# Exploring a minibinder's interface with a bacterial isomerase

The target is bacterial (4S)-4-hydroxy-5-phosphonooxypentane-2,3-dione isomerase.

Target sequence: MIVTLAFLDIKPESIDDFIAASRANAEASRQEPGVTRFDLTRQLDVPTNFTLVEEYQDVDAVEAHRTTDHYLTWKAAVEPMQATPRHSHRYEIL

Starting minibinder sequence: SLDELSPEERARFLVILMVALNEVNREYPGVRLSYSEVFRYMRENPEEEAELAEEVRKKSRKEFLKFMKKFLRKVLKEVEEERKRKENQ

The predicted pose of the binder on its target:
């Protein structure tokens, strides 16, 4: 099991569009055979900061996700909404 | 064409496309229209693609969502018919 946490700082004027796009991407991502969790979360004390909590069966599922139309469409849509470049880290569940 | 949209207009277009496709696929669970099929349709029908690009500039978010869903329902029906023809061959 692989967990990916993606951290995004979103321009205030783009928050509603970011949430809409990311919820659509999350729903599509949960349909992928190797995706076991895909959640959009918002930091309670800094509401412009978001974390995508993603869980995959293995590394191949992580790579497959990055080739999907819904991921590529989401990426293109949200990049201009980001106040700073997003970053992510991959974790294994112990 | 979609190439003529500004980065912000393209982002708005893509967000609304994603929301609309999700909603249409919930309405027609037996079909499930893919993004690849939608983008192929747009490439094959450049006049309709240009109309979508023009309308994202003119309409409010709510109005364009409704417009996009109407477009996607049309695409879904054409793809469904195409799939049926292939199954019968």
């Amino acid at each position: 099991m692989i967990v990916t946490l993606a951290f995004l700082d979103i321009k205030p004027e783009s928050i509603d569009d970011f949430i809409a796009a990311s919820r659509a991407n999350a729903e599509a991502s949960r349909q992928e055979p190797g995706v076991t969790r895909f959640d959009l979360t918002r930091q309670l004390d800094v509401p412009t900061n978001f974390t995508l909590v993603e869980e995959y069966q293995d590394v191949d599922a992580v790579e497959a996700h990055r080739t999907t139309d819904h991921y590529l469409t989401w990426k293109a849509a949200v990049e201009p909404m980001q106040a700073t470049p997003r970053h992510s880290h991959r974790y294994e569940i112990l | 064409s979609l190439d003529e949209l500004s980065p912000e207009e393209r982002a708005r277009f893509l967000v609304i496309l994603m929301v609309a496709l999700n909603e249409v696929n919930r309405e027609y669970p037996g079909v499930r229209l893919s993004y690849s099929e939608v983008f192929r349709y747009m490439r094959e029908n450049p006049e309709e693609e240009a109309e979508l690009a023009e309308e994202v500039r003119k309409k409010s978010r709510k109005e364009f969502l409704k417009f996009m869903k109407k477009f996607l329902r049309k695409v879904l029906k054409e793809v469904e018919e195409e799939r049926k023809r292939k199954e019968n061959q």

All structures here are predicted, and each binding outcome comes from scoring a modelled interface, not from measurement.

## 1. R61→V

With R61→V in helix 4, the mutant is expected to be a weaker binder than the starting design. Binder R61 forms a salt bridge with target D17, whereas the mutant cannot be placed reliably on the target. Valine probably lacks the reach and positive charge needed to pair with that aspartate.

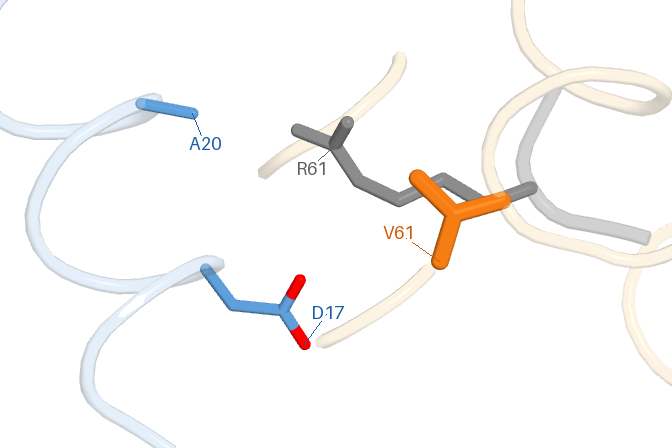
R61→V near target D17 and A20, with the old side chain in gray, the new one in orange and target residues in blue. In every panel, a dashed line is a polar contact in that particular model; the discussion ignores those that don't recur across predictions.

## 2. R26→N and R32→H

Pairing R26→N in helix 1 with the loop substitution R32→H leaves computed binding about the same. The salt bridge from binder R26 to target E27 dwindles to a light touch, and histidine does not maintain binder R32's packing against target Q31. Neither contact seems essential here. The starting design remains the running best.

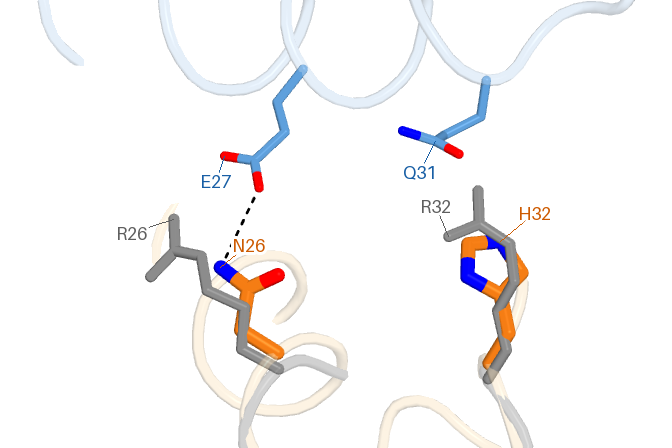
R26→N and R32→H beside target E27 and Q31.

## 3. R26→Q and R61→N

The mutant carrying R26→Q and R61→N is inferior by the score. Neutral amides replace the arginines that pair with target E27 and D17, and no dependable binding mode emerges. The first two mutants suggest that binder R61 is the costlier loss, although this pair does not separate the effects.

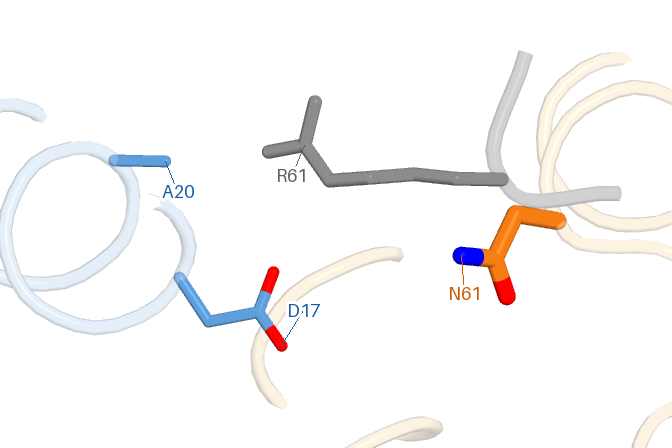
R61→N with target D17 and A20.

## 4. P7→E

Computed binding goes up with P7→E, near the start of helix 1. The binder's proline only grazes target P80, while glutamate packs against it. The longer side chain may help by laying its methylene groups against the target's proline ring, since even a charged residue has a nonpolar stem. This mutant becomes the running best.

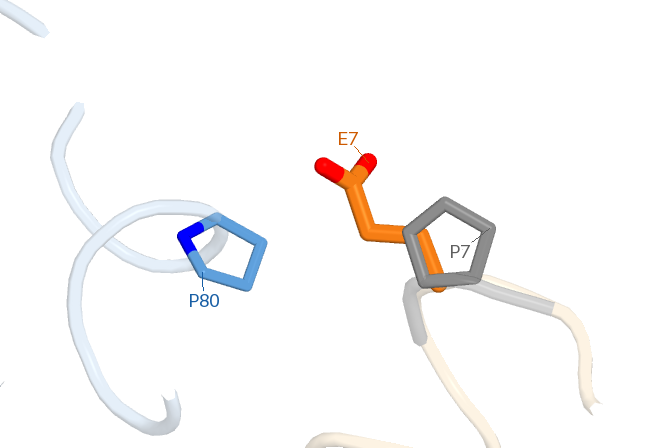
P7→E next to target P80.

## 5. V15→L, V19→L and N22→M

Together, V15→L, V19→L and N22→M in helix 1 are expected to give a weaker binder. Where the valines make only glancing contact, binder L15 rests on target D17 and A21, and binder L19 on target A20. Binder M22 lies against target A24 and E27 but lacks asparagine's hydrogen bond to the A24 backbone.

Elsewhere, binder A11 and F39 gain contacts, while binder E7 leaves target P80 and binder L14 leaves target A76 and A77. The added bulk may shift the helix at a net cost.

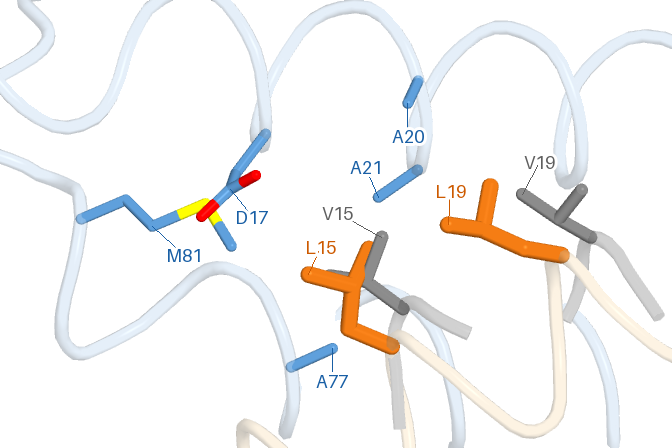
V15→L and V19→L among target D17, A20, A21, A77 and M81.

## 6. V19→W

On its own, V19→W sends computed binding down. Binder V19 just brushes target A20 and A24, and with tryptophan the placement of the binder becomes uncertain. That leaves no trustworthy new contacts to explain the decline. The running best still carries only P7→E.

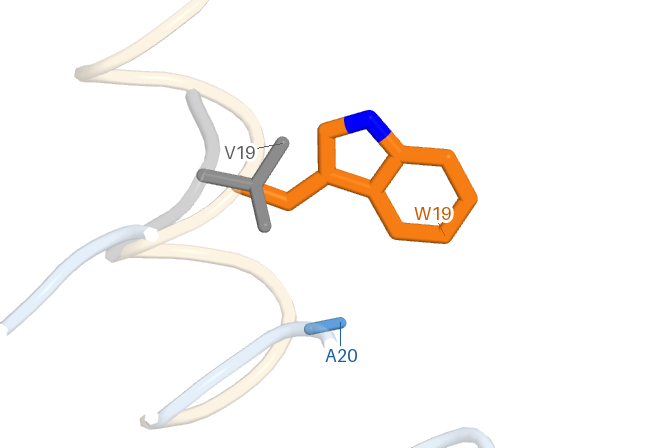
V19→W beside target A20.

## 7. A11→L, M18→L and Y35→R

Combining A11→L and M18→L in helix 1 with Y35→R in helix 2 gives a mutant that is far inferior by the score. In the running best, binder M18 nestles among target A21, A24, N25, T73 and W74, binder Y35 lies against target D69 and H70, and binder A11 skims target A77 and P80.

The mutant has no reliable docked arrangement. Branched leucine may fit poorly where flexible methionine sits, and arginine may be a poor stand-in for an aromatic ring, but no single substitution can be blamed.

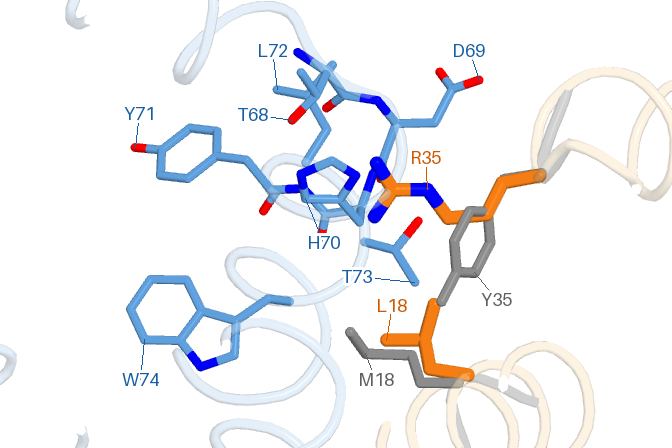
M18→L and Y35→R, with the mutant laid onto the earlier design's pose, beside target T68, D69, H70, Y71, L72, T73 and W74.

## 8. A53→L and L65→E

With A53→L in helix 3 and L65→E in helix 4, the mutant is expected to be a stronger binder. Neither position touches the target consistently, before or after, so the contacts do not explain the gain. An effect on the binder's own helical bundle is possible. Both substitutions join the running best.

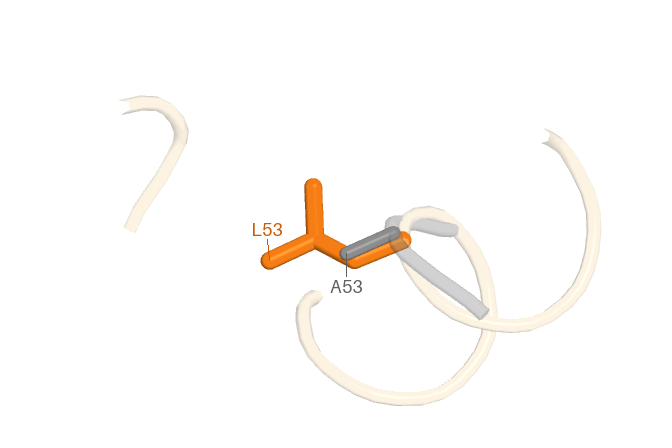
A53→L, with no target residue near enough to be drawn.

## 9. N22→A, R32→K and Y35→F

Computed binding goes down sharply with N22→A, R32→K and Y35→F. Two hydrogen bonds disappear, from binder N22 to the backbone of target A24 and from binder R32 to target Q31. The phenylalanine still meets target D69 and H70 but loses the tyrosine's contact with target T73. Any of these losses could contribute.

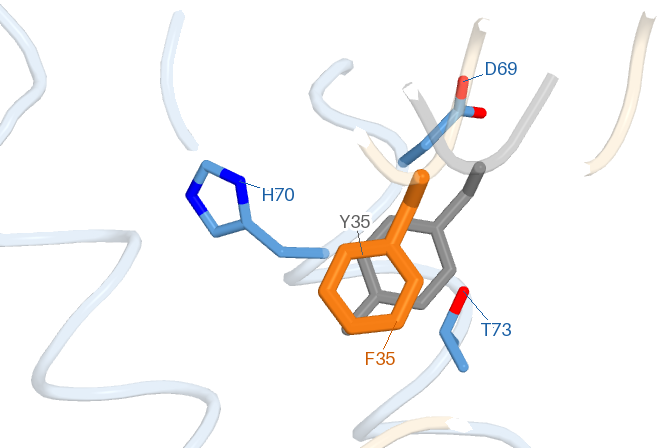
Y35→F with target D69, H70 and T73.

## 10. Y35→F

Y35→F alone is expected to make a much weaker binder. Binder Y35 packs against target D69, H70 and T73, while phenylalanine keeps only H70. The side chains differ by one hydroxyl, so this mutant isolates that group's importance. No hydrogen bond from it is evident, but a polar tip may help seat the ring on this polar patch.

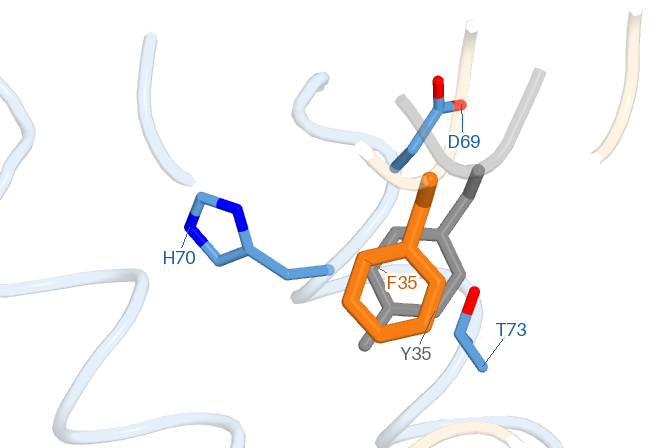
Y35→F beside target D69, H70 and T73.

## 11. N22→G and Y35→F

By the score, the mutant with N22→G and Y35→F is far inferior. Glycine removes the side chain that bonds to target A24's backbone and leans on target E27, and the model finds no convincing placement. Glycine can also loosen a helix, but Y35→F already causes a large drop alone, so any added cost is unknown.

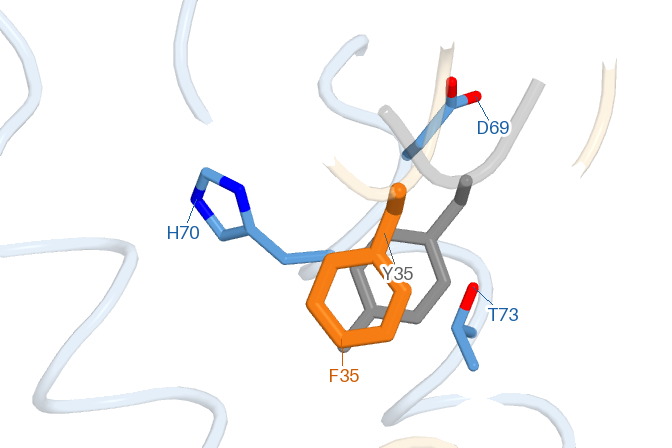
Y35→F near target D69, H70 and T73.

## 12. R32→Y and Y35→F

When R32→Y accompanies Y35→F, computed binding goes down steeply. Binder Y32 packs against target Q31 in place of arginine's hydrogen bond, and binder F35 again misses target T73. Binder F39 picks up target D69, but binder E7, L14 and N22 each lose an interaction. A tyrosine in the loop apparently cannot replace the one in helix 2.

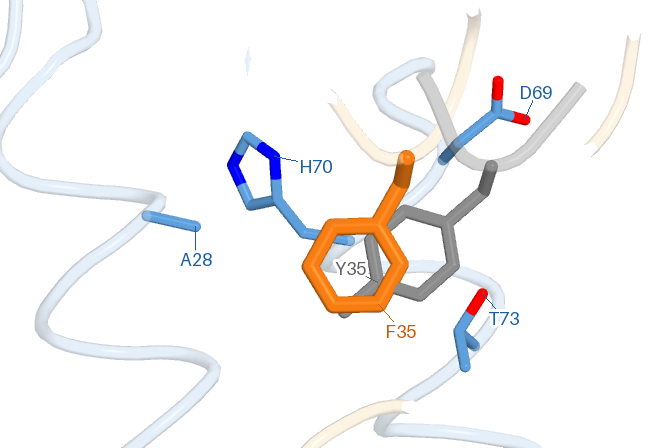
Y35→F among target A28, D69, H70 and T73.

## 13. N22→D, Y28→N and M42→F

The mutant with N22→D, Y28→N and M42→F is superior by the score. Binder D22 packs against target A24 and E27 without asparagine's hydrogen bond to the backbone. Binder positions 28, in a loop, and 42, in helix 2, have no lasting target contact in either form.

Binder V15, R32 and F39 gain packing with target D17, Q31 and D69, respectively, while binder M18 loses target A24 and binder R26 loses its salt bridge to target E27. The interface seems to resettle, though no one substitution can take the credit. All three enter the running best.

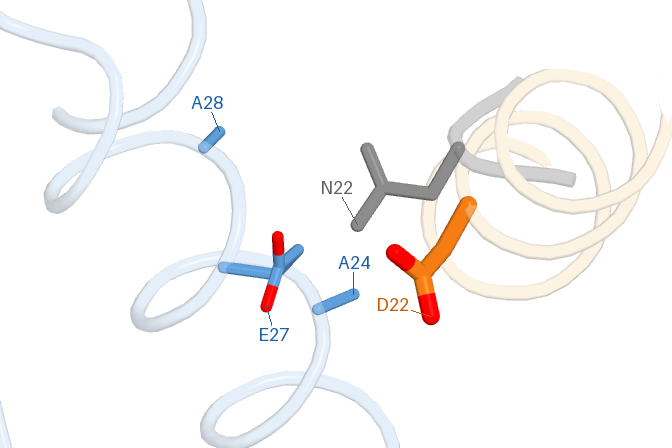
N22→D with target A24, E27 and A28.

## 14. F39→W

F39→W, in helix 2, is expected to yield a stronger binder. Phenylalanine rests on target D69, and tryptophan keeps that contact while adding packing and a hydrogen bond with target T73. Binder L14 loses its own contact with that threonine. The indole probably suits this spot because it combines a broad aromatic face with an NH donor. The substitution is carried forward.

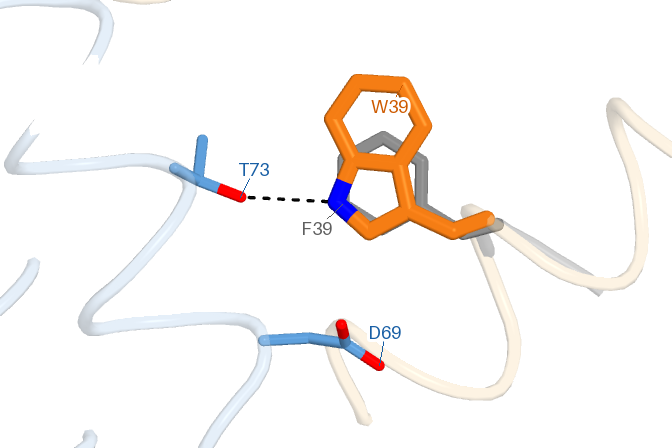
F39→W beside target D69 and T73.

## 15. R61→L

With R61→L, computed binding goes down. The salt bridge to target D17 is lost, and leucine finds no stable contact in its place. Valine, asparagine and leucine have now all appeared here in lower-scoring mutants, which suggests a preference for a long, positively charged side chain.

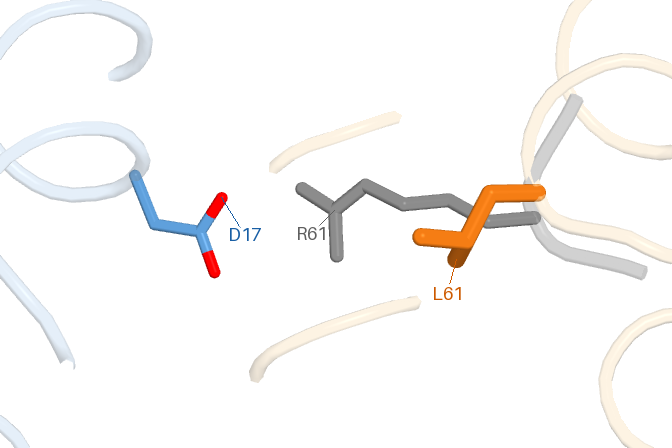
R61→L near target D17.

## 16. A11→G

The A11→G mutant is about level with the running best by the score. Binder A11 only skims target A77 and P80, and glycine makes no persistent contact. The methyl group appears to contribute little, and the running best keeps its alanine.

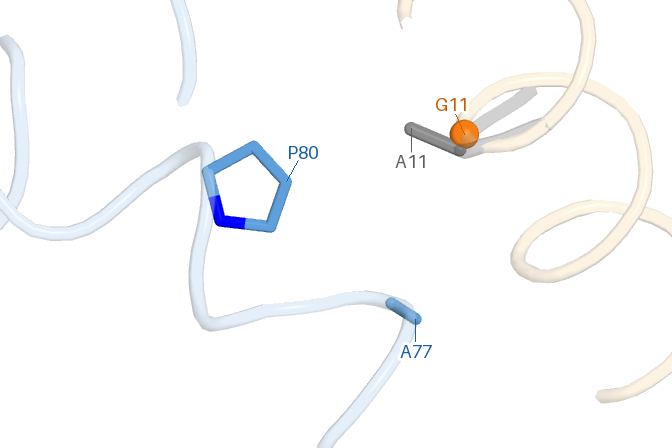
A11→G with target A77 and P80.

## 17. V15→N and R32→N

Introducing V15→N and R32→N is expected to produce a much weaker binder. Beforehand, binder V15 packs against target D17 and binder R32 against target Q31; afterward, the complex cannot be modelled with confidence. Since binder position 32 tolerated histidine in an earlier design, suspicion falls on the polar amide at position 15, but neither substitution is tested alone.

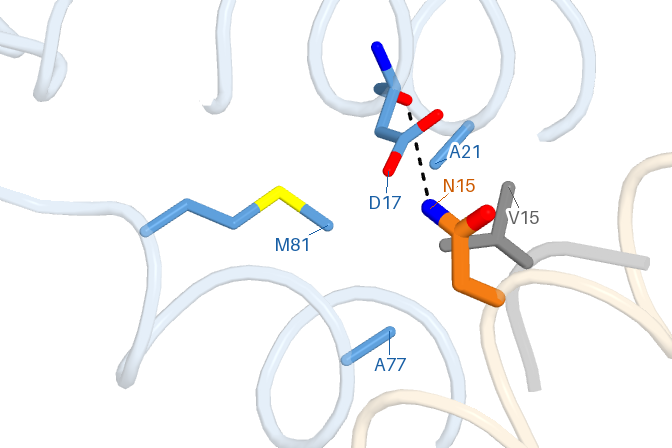
V15→N among target D17, A21, A77 and M81.

## 18. V19→W and V56→N

Computed binding goes up when V19→W is paired with V56→N in helix 3, and both are kept. Binder V19 packs against target A20, whereas tryptophan merely brushes target A24. Binder position 56 has no consistent target contact either way, and binder R26 now lies near the like-charged target R23.

These contacts do not account for the gain. V19→W alone lowers the score in mutant 6, so the difference may come from V56→N or from the substitutions adopted in between.

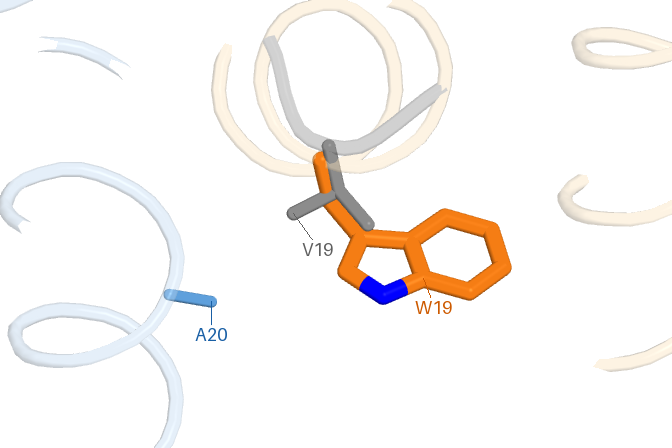
V19→W next to target A20.

## What the target wants from a binder

Mutant 18 is the best design overall, far superior to the start by the score and with a confidently predicted interface. It carries P7→E, V19→W, N22→D, Y28→N, F39→W, M42→F, A53→L, V56→N and L65→E.

Final sequence: SLDELSEEERARFLVILMWALDEVNRENPGVRLSYSEVWRYFRENPEEEAELLEENRKKSRKEFEKFMKKFLRKVLKEVEEERKRKENQ

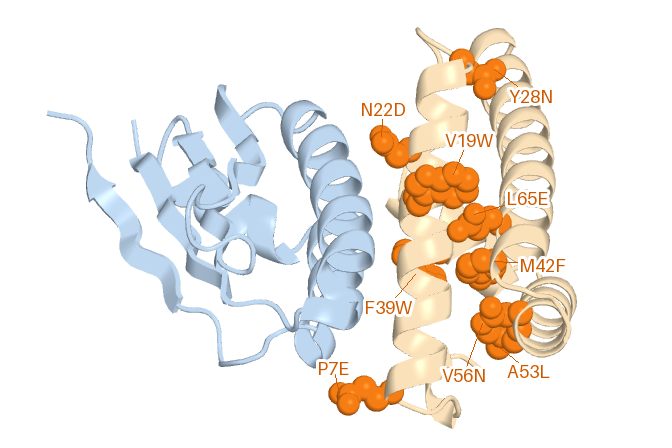
The whole final complex, with the target in pale blue, the binder in pale orange and side chains that differ from the start as orange spheres.

The predictions favor a binder that lays a largely nonpolar face of helix 1 across the target's alanine-rich helices. Binder L14 covers target T73, A76 and A77, binder M18 sits among target A21, A24, N25, T73 and W74, and binder V15 meets target D17. On either side, binder E7 reaches target P80 and binder D22 rests on target A24.

Around target D69, H70 and T73, they favor aromatic side chains with a polar group, namely binder Y35 and W39, alongside binder S36 and its hydrogen bond to target D69. They also favor arginine at binder position 61, opposite target D17, whereas the salt bridge to target E27 appears dispensable.

The clearest changes to avoid are removing the hydroxyl of binder Y35 and replacing binder R61 with a neutral residue. Enlarging binder positions 15, 19 and 22 together is also disfavored, as, less certainly, is a polar residue at position 15. Tryptophan at binder position 19 depends on the surrounding sequence, and positions away from the interface can raise computed binding without touching the target.